# Tuning a minibinder against ribosomal protein L7/L12

The target is the 50S ribosomal protein L7/L12 from Streptomyces.

Target sequence: MTVEYLIAICDDIPHDVLLIAPGPDPLAVAQAVRRLSGLSLWRSKLLVDQAPVVILECIPEDAATLAATALREAGAKAEVRQQPQ

Starting binder: SEEEIEKYAKEFMKEMMNASDEERDKASEKYEKKLDPKYEDALTIVVFLVDMLSDVKDKEEALKRYKKKFKGFPHAPIVENVFKTDFDEFHN

Predicted structure:
Amino acid sequence: MTVEYLIAICDDIPHDVLLIAPGPDPLAVAQAVRRLSGLSLWRSKLLVDQAPVVILECIPEDAATLAATALREAGAKAEVRQQPQ
Amino acid sequence: SEEEIEKYAKEFMKEMMNASDEERDKASEKYEKKLDPKYEDALTIVVFLVDMLSDVKDKEEALKRYKKKFKGFPHAPIVENVFKTDFDEFHN
């Protein structure tokens, strides 16, 4: 076993995923937010209406990047932001 | 089938209209838990439609807005049939 576990811990600096704007298909974005967040579709739609808004907090960078990609594939503008240390 | 999707959409919409925020959350979870993938798009339309129907009393204006907002989204014509047929039930 290498020290890859320790490297992964150092790489787990918390990130947030922001939905900046829903784009042309807010229904598809709400479906994506539901899948990513685990919220009900009703709550996910409410978050989409509140954009710009944080939809995921305090997650690893690679998970945040995948989530932002899923939102962008639905047509949204999304950002990954590192939490301040 | 289309009839199943229409029945699902009508039942969900009746439960969502005039409900509190917490009741809407619970209804959304309930209908999602029984989710056959064929219902997801219809469920999503209803979730977005609830606010629109609260603001618009005129059937022709509401239908015009419906067609514009949901153009091209899957199952939009199916949920449109619920809307045309049962509009007055949602506004009494």

The structures and binding effects described here, however plausible, are computed and have not been measured.

## Mutant 1

The swaps are Glu3 to Lys, Glu22 to Asp, Asp51 to Pro and Glu80 to Gln. Glu3 and Glu80 have no steady hold on the target, and Glu22 only grazes its Arg43. Asp51, in helix 3, forms a salt bridge with the target's Lys45 but sits close to its Asp49.

Following these swaps, the complex shows improved predicted binding, and all four enter the baseline. Asp22 bridges to the target's Arg43 and Pro51 rests against its Trp42, while binder Leu43 eases off target Leu41. Trading an acid beside another acid for a nonpolar contact may help, though no single swap can be credited.

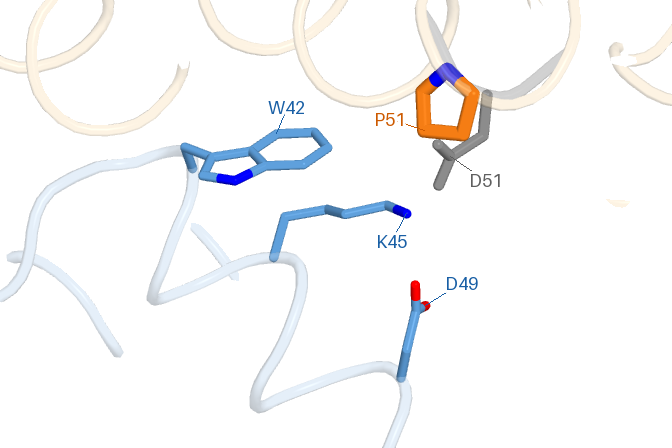
Asp51 to Pro near the target's Trp42, Lys45 and Asp49, with the old side chain gray, the new one orange and target residues blue. The close-ups each come from a single predicted structure, whose polar contacts are dashed; a bond that most other predictions lack is treated as absent in the text.

## Mutant 2

Here we have Asp25 to Glu and Pro51 to Met. Asp25, in helix 2, hydrogen-bonds to the target's Ser40 and lies against its Arg43 in a salt bridge. Pro51 touches target Trp42.

For binding to the target, the pair is predicted to be severely detrimental, and the baseline stays. No reliable docking emerges. Glu keeps the charge but adds a carbon, so it may overshoot its partners, or Met may be too long for the proline's place.

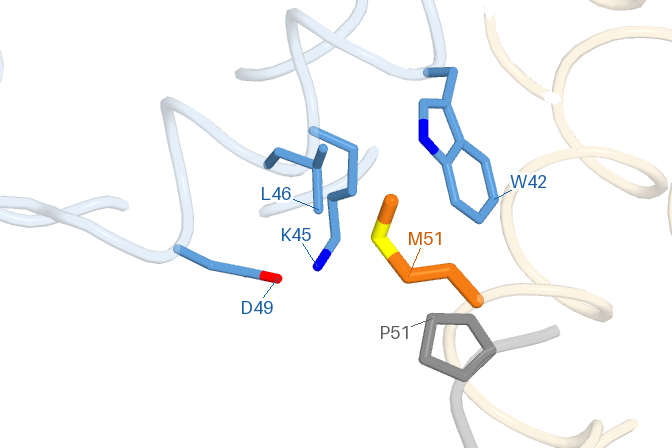
Pro51 to Met, with the target's Trp42, Lys45, Leu46 and Asp49.

## Mutant 3

This mutant combines Asp22 to Glu, Asp41 to Glu, Thr44 to Val and Phe73 to Trp. Asp22 pairs with target Arg43. In helix 3, Asp41 and Thr44 both hydrogen-bond to target Gln31, and Thr44 also touches target Leu27, as does Phe73 from a loop.

Modelled with the target, the variant is seemingly a weaker binder, so it is dropped. Neither new glutamate finds a steady partner, and binder Glu40 loses the target's Gln31 and Arg35. Val44 and Trp73 still reach target Leu27, and Val44 adds Leu41, but valine has no hydroxyl for Gln31. Extra nonpolar contact apparently fails to repay the polar losses.

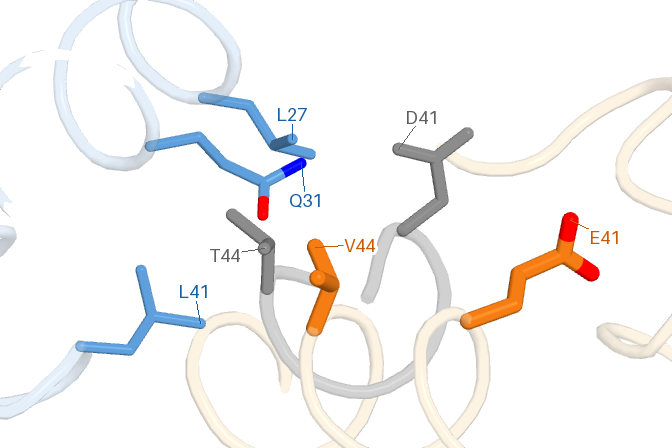
Thr44 to Val and Asp41 to Glu, with the target's Leu27, Gln31 and Leu41.

## Mutant 4

The swaps are Arg24 to Phe and Glu40 to Gln. Arg24, in helix 2, lies against target Trp42. Glu40, in helix 3, touches the target's Gln31 and bridges to its Arg35.

Following the change, predicted binding is badly impaired, and neither swap is kept. Phe24 still meets Trp42, but Gln40 merely brushes the target's Gln31 and Arg34, and binder Asp21 loses its bonds to target Trp42 and Arg43. Removing an acid that faces arginines is a likely cost, though Phe24 may share the blame.

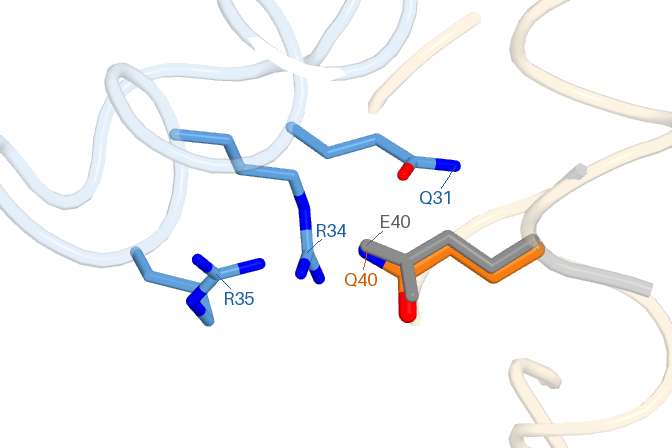
Glu40 to Gln, with the target's Gln31, Arg34 and Arg35.

## Mutant 5

Next come Glu32 to His and Leu43 to Ile. From helix 2, Glu32 lies across the target's Arg34, Ser40 and Leu41, with a salt bridge to Arg34 and a hydrogen bond to the Leu41 backbone. Binder Leu43 only skims that leucine.

The pair is computed to be detrimental to binding, and the baseline holds. Ile43 is as marginal as before, while His32 keeps only target Arg34, through packing and a hydrogen bond. Binder Glu29 picks up the target's Arg34 and Ser40, but Asp21 and Glu40 lose their salt bridges. Histidine probably cannot match a carboxylate that serves both an arginine and a backbone amide.

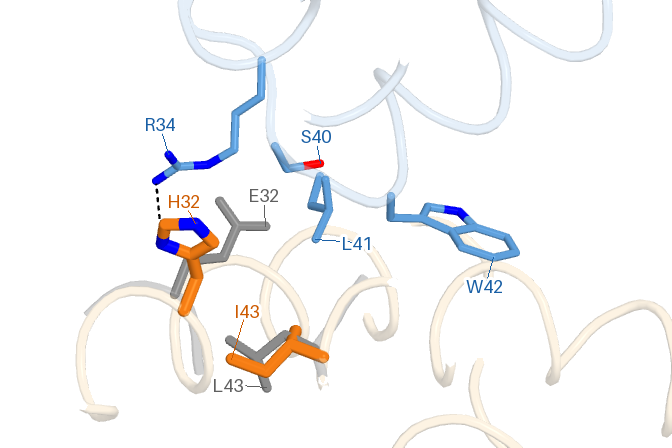
Glu32 to His and Leu43 to Ile, with the target's Arg34, Ser40, Leu41 and Trp42.

## Mutant 6

This one pairs Asp41 to Asn with Phe48 to Leu. Asp41 bonds to target Gln31, and the ring of Phe48, in helix 3, nestles among the target's Pro26, Leu27, Ala30 and Lys45.

The modelled variant looks a much weaker binder and is set aside. Asn41 has no steady contact, and Leu48 reaches only target Leu27 and Lys45. Binder Ser28 also loses its grip on the target's Leu41 backbone and Trp42 ring, despite new contacts from Glu40 and Val50. Leucine may be too small for this nonpolar patch.

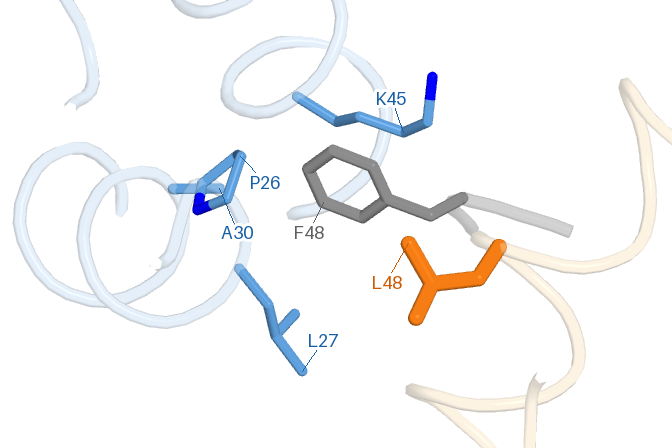
Phe48 to Leu, with the target's Pro26, Leu27, Ala30 and Lys45.

## Mutant 7

The swaps are Glu40 to Lys and Asp41 to Val, replacing neighbouring acids that engage the target's Gln31 and, for Glu40, Arg35.

With both in place, the complex shows sharply impaired predicted binding, so the baseline is unchanged. Neither new residue holds the target, and binder Thr44 no longer packs against Gln31. Binder Leu43 and Val50 gain nonpolar contacts, evidently not enough. I suspect repulsion between Lys40 and the target's Arg34 and Arg35, and valine cannot offer a side-chain hydrogen bond.

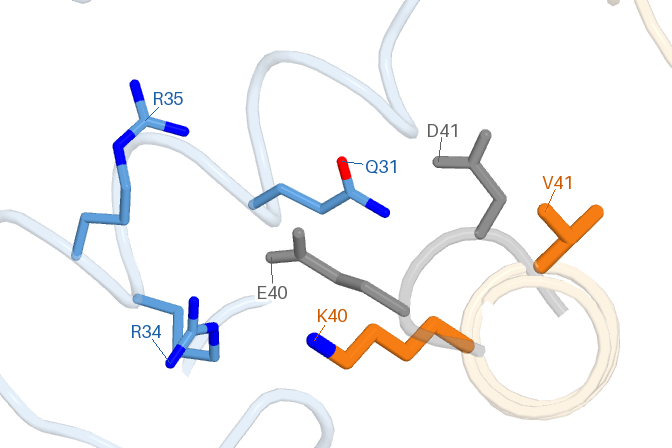
Glu40 to Lys and Asp41 to Val, with the target's Gln31, Arg34 and Arg35.

## Mutant 8

Here Asp22 to Glu and Phe48 to Tyr join two helix 4 swaps, Lys59 to Leu and Lys69 to Met. Asp22 pairs with target Arg43 and Phe48 covers the patch around target Leu27. Lys69 grazes target Pro26, and Lys59 has no steady partner.

For binding, the set is predicted to be detrimental, and it is not carried forward. Glu22 keeps the salt bridge this time, and Leu59 and Met69 make no lasting contact. Tyr48 hydrogen-bonds to the backbone of target Pro26 but loses Ala30. The hydroxyl may shift the ring off its seat, though the other swaps cloud that reading.

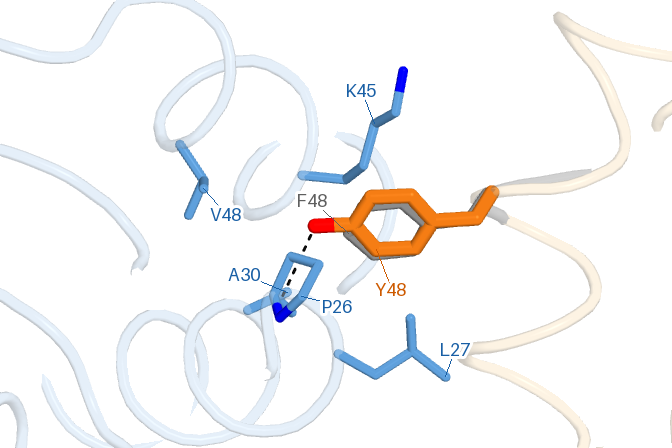
Phe48 to Tyr, with the target's Pro26, Leu27, Ala30, Lys45 and Val48.

## Mutant 9

This mutant carries Arg24 to Lys, Glu32 to Met, Asp41 to Glu and Pro51 to Ile. Arg24 and Pro51 both touch target Trp42, Glu32 ties the target's Arg34 to its Leu41 backbone, and Asp41 bonds to its Gln31.

In the model it is seemingly a far weaker binder, and it is discarded. Its placement is too uncertain to read contacts. Met32 cannot form the glutamate's salt bridge, but any of these swaps could contribute.

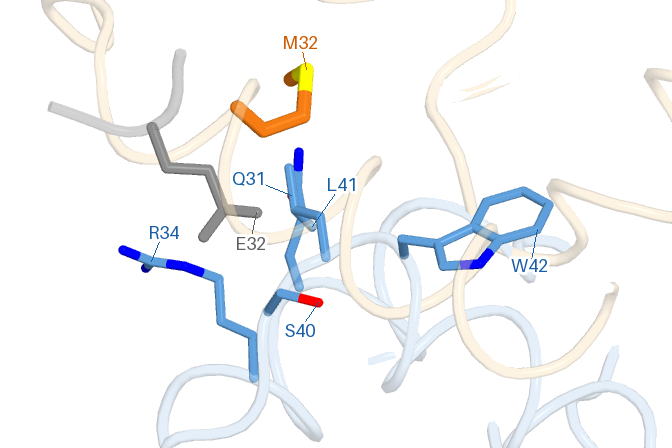
Glu32 to Met, laid onto the earlier design's pose, with the target's Gln31, Arg34, Ser40, Leu41 and Trp42.

## Mutant 10

The swaps are Asp25 to Tyr and Phe70 to Leu. Asp25 holds the target's Ser40 and Arg43, while Phe70, in helix 4, leans on its Pro26 and Leu27.

Following these swaps, predicted binding falls steeply, and the baseline remains. Again the binder finds no dependable position. A bulky, neutral ring seems a poor substitute for a short acid beside an arginine, and the smaller Leu70 may also loosen the nonpolar side.

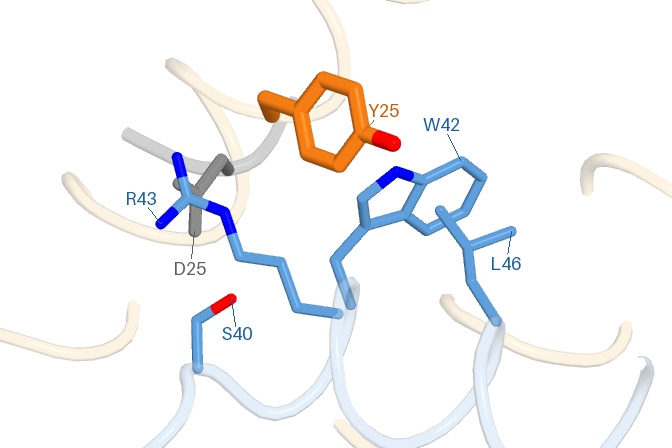
Asp25 to Tyr, with the target's Ser40, Trp42, Arg43 and Leu46.

## Mutant 11

Now we have Asp22 to Tyr and Asp41 to Ser, at the residues that respectively bridge to target Arg43 and bond to target Gln31.

For binding to the target, the pair is predicted to be about neutral, and the baseline is retained. Tyr22 and Ser41 only brush those partners. This suggests that neither bond is essential, and that earlier losses involving these positions may owe much to the accompanying swaps.

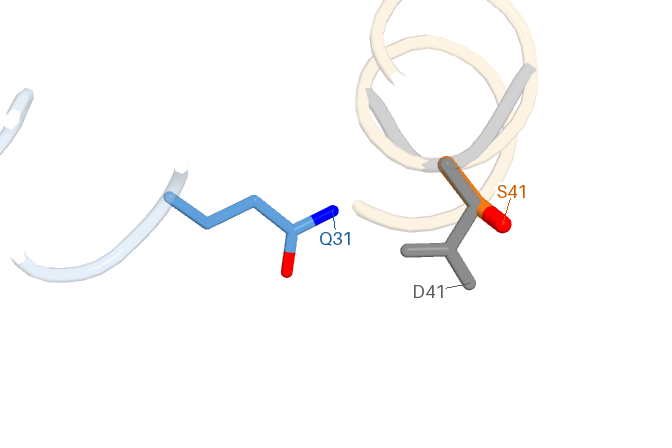
Asp41 to Ser, with the target's Gln31.

## Mutant 12

Asp22 to Tyr returns with Asp25 to Ile, Glu32 to Gln and Ile45 to Trp. The three helix 2 acids pair with the target's Arg43 or, for Glu32, Arg34. Ile45, in helix 3, just reaches target Leu27.

The modelled variant appears to bind far more weakly and is rejected. It gives no trustworthy arrangement. Since Tyr22 was tolerated in mutant 11, suspicion falls on the lost charges at 25 and 32, or on the bulk of Trp45.

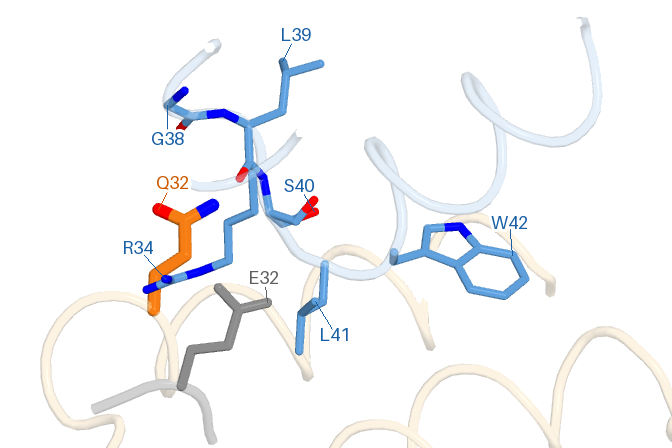
Glu32 to Gln, laid onto the earlier design's pose, with the target's Arg34, Gly38, Leu39, Ser40, Leu41 and Trp42.

## Mutant 13

The swaps are Asp41 to Glu, Thr44 to Phe, Lys69 to Leu and Phe73 to Leu. Asp41 and Thr44 bond to target Gln31, Thr44 and Phe73 touch target Leu27, and Lys69 skims target Pro26.

After these swaps, the complex shows greatly impaired predicted binding, and none is kept. Phe44 spreads over the target's Leu27, Ala30, Gln31, Arg34, Leu41 and Ser44, yet both hydrogen bonds to Gln31 go. Leu69 and Leu73 make little or no contact, and binder Asp21 loses its partners. Touching more is not fitting better: the large ring may wedge the surfaces out of register.

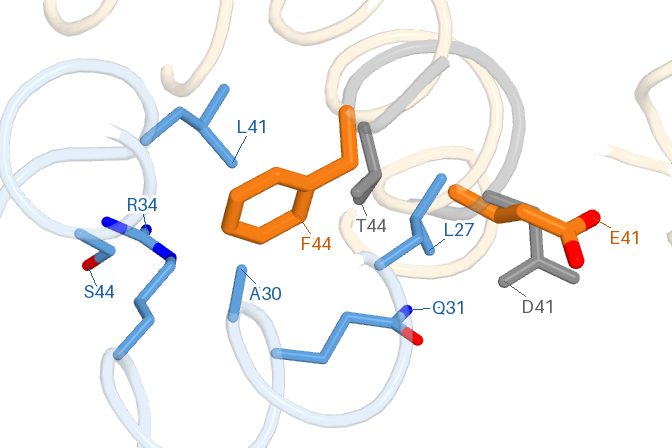
Thr44 to Phe and Asp41 to Glu, with the target's Leu27, Ala30, Gln31, Arg34, Leu41 and Ser44.

## Mutant 14

This mutant has Glu40 to Asp and Asn92 to Gln. Glu40 engages the target's Gln31 and Arg35, while Asn92, at the binder's C terminus, has no steady contact.

The pair is predicted to be beneficial for binding, and both swaps join the baseline. Asp40 gives up the old contacts and bridges to target Arg34, while Gln92 remains uninvolved. Position 40 is the likelier cause, though it is not tested alone. Unlike Gln and Lys, Asp keeps the negative charge, and its shorter reach may suit Arg34.

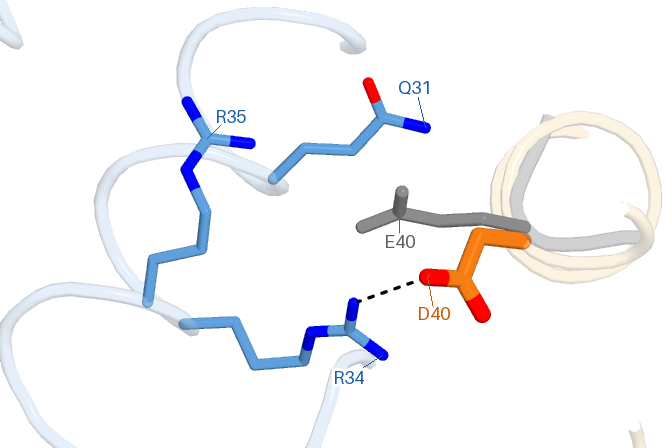
Glu40 to Asp, with the target's Gln31, Arg34 and Arg35.

## Mutant 15

Phe48 to Leu now comes with His75 to Ser. Phe48 sits among the target's Pro26, Leu27, Ala30 and Lys45, and His75 is a loop residue without a steady partner.

Modelled in the complex, this is seemingly a much weaker binder, so the baseline stands. Ser75 stays clear, and Leu48 retains only target Leu27. Binder Phe70 loses that leucine too, and Asp41 loses its bond to target Gln31. The ring at 48 may position its neighbours as well as fill space.

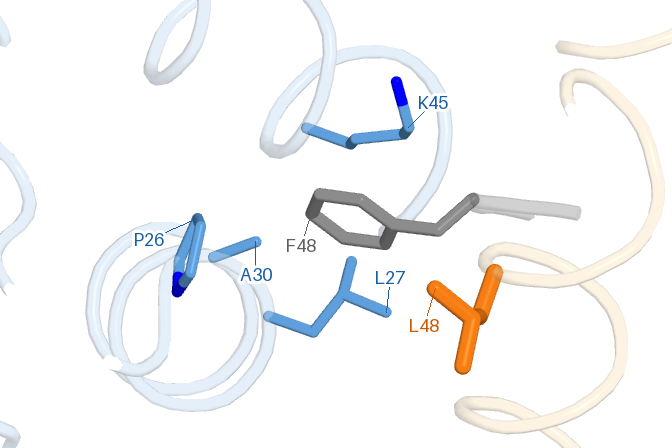
Phe48 to Leu, with the target's Pro26, Leu27, Ala30 and Lys45.

## Mutant 16

The swaps are Leu35 to Ile, in a loop with no steady target contact, and Asp41 to Asn, at the hydrogen bond to target Gln31.

Following the change, predicted binding is impaired, and the mutant is dropped. Asn41 keeps the bond and Ile35 stays off the target, so the contacts do not explain the decline.

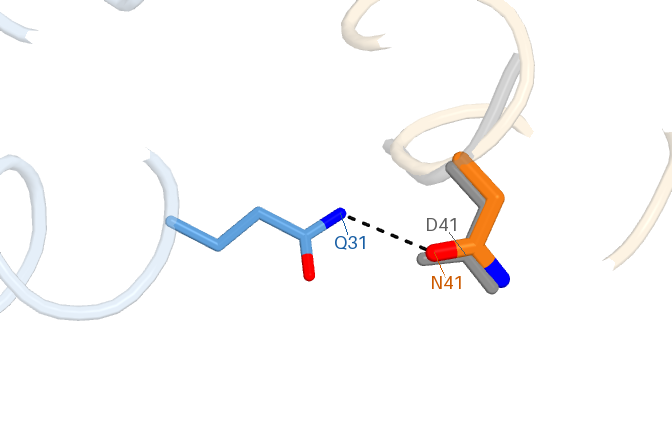
Asp41 to Asn, with the target's Gln31.

## Mutant 17

Here we have Ile45 to Leu and Phe48 to Leu, a turn apart on helix 3. Ile45 grazes target Leu27, while Phe48 spans the target's Pro26, Leu27, Ala30 and Lys45.

For binding, the pair is computed to be strongly detrimental, and it is not kept. Binder Leu45 and Asp41 now press on target Leu27, but Phe70 loses it, and Leu48 misses Ala30 and Lys45. Leu48 has fared badly with three different companions, which points to the missing ring.

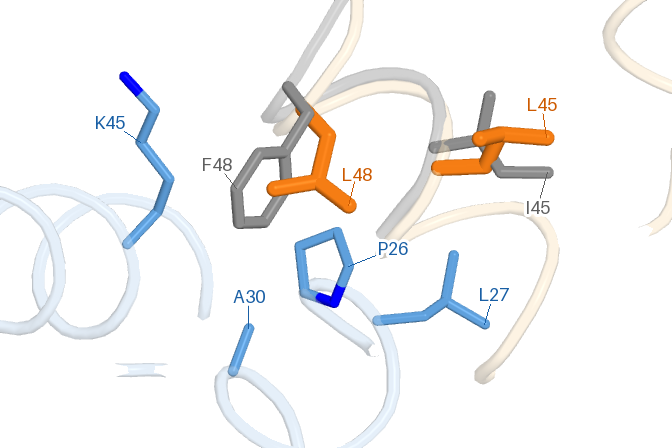
Phe48 to Leu and Ile45 to Leu, with the target's Pro26, Leu27, Ala30 and Lys45.

## What the target wants

The best design is mutant 14, carrying Glu3 to Lys, Glu22 to Asp, Glu40 to Asp, Asp51 to Pro, Glu80 to Gln and Asn92 to Gln. Its interface is confidently modelled, and it is predicted to bind far better than the start.

Final binder: SEKEIEKYAKEFMKEMMNASDDERDKASEKYEKKLDPKYDDALTIVVFLVPMLSDVKDKEEALKRYKKKFKGFPHAPIVQNVFKTDFDEFHQ

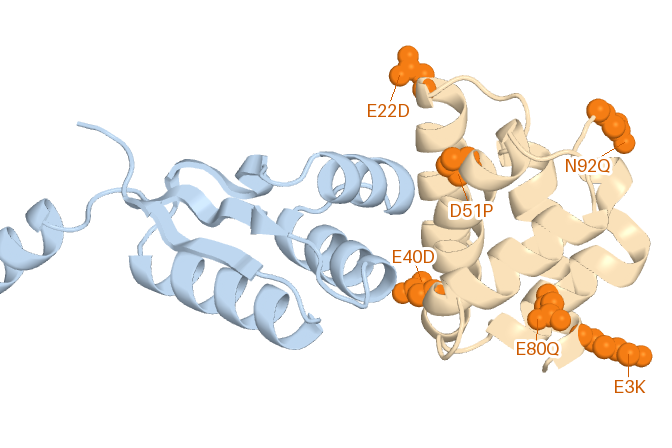
The final complex, with the target pale blue, the binder pale orange and side chains that differ from the start as orange spheres.

The predictions favor acids facing the target's arginines: binder Asp25 at Arg43, and Glu32 and Asp40 at Arg34. Length seems to matter as well as charge, although these swaps always came in company. The bonds from binder Asp22 and Asp41 look more dispensable, even if not every replacement does well.

On the nonpolar side, they favor Phe48 over the target's Pro26, Leu27 and Ala30, with Phe70 and Phe73 also on Leu27. Binder position 44 appears to want a small hydroxyl-bearing side chain, threonine, for target Gln31. Target Trp42 is surrounded by the binder's Met16, Arg24, Ser28, Val47 and Pro51, with Ser28 also bonding to the target backbone.

The models argue against replacing Asp25 or Glu32, a neutral or positive residue at 40, leucine at 48, a large ring at 44, and bulkier side chains or the original acid at 51. Added contacts seldom seem to compensate for disturbing those that already fit.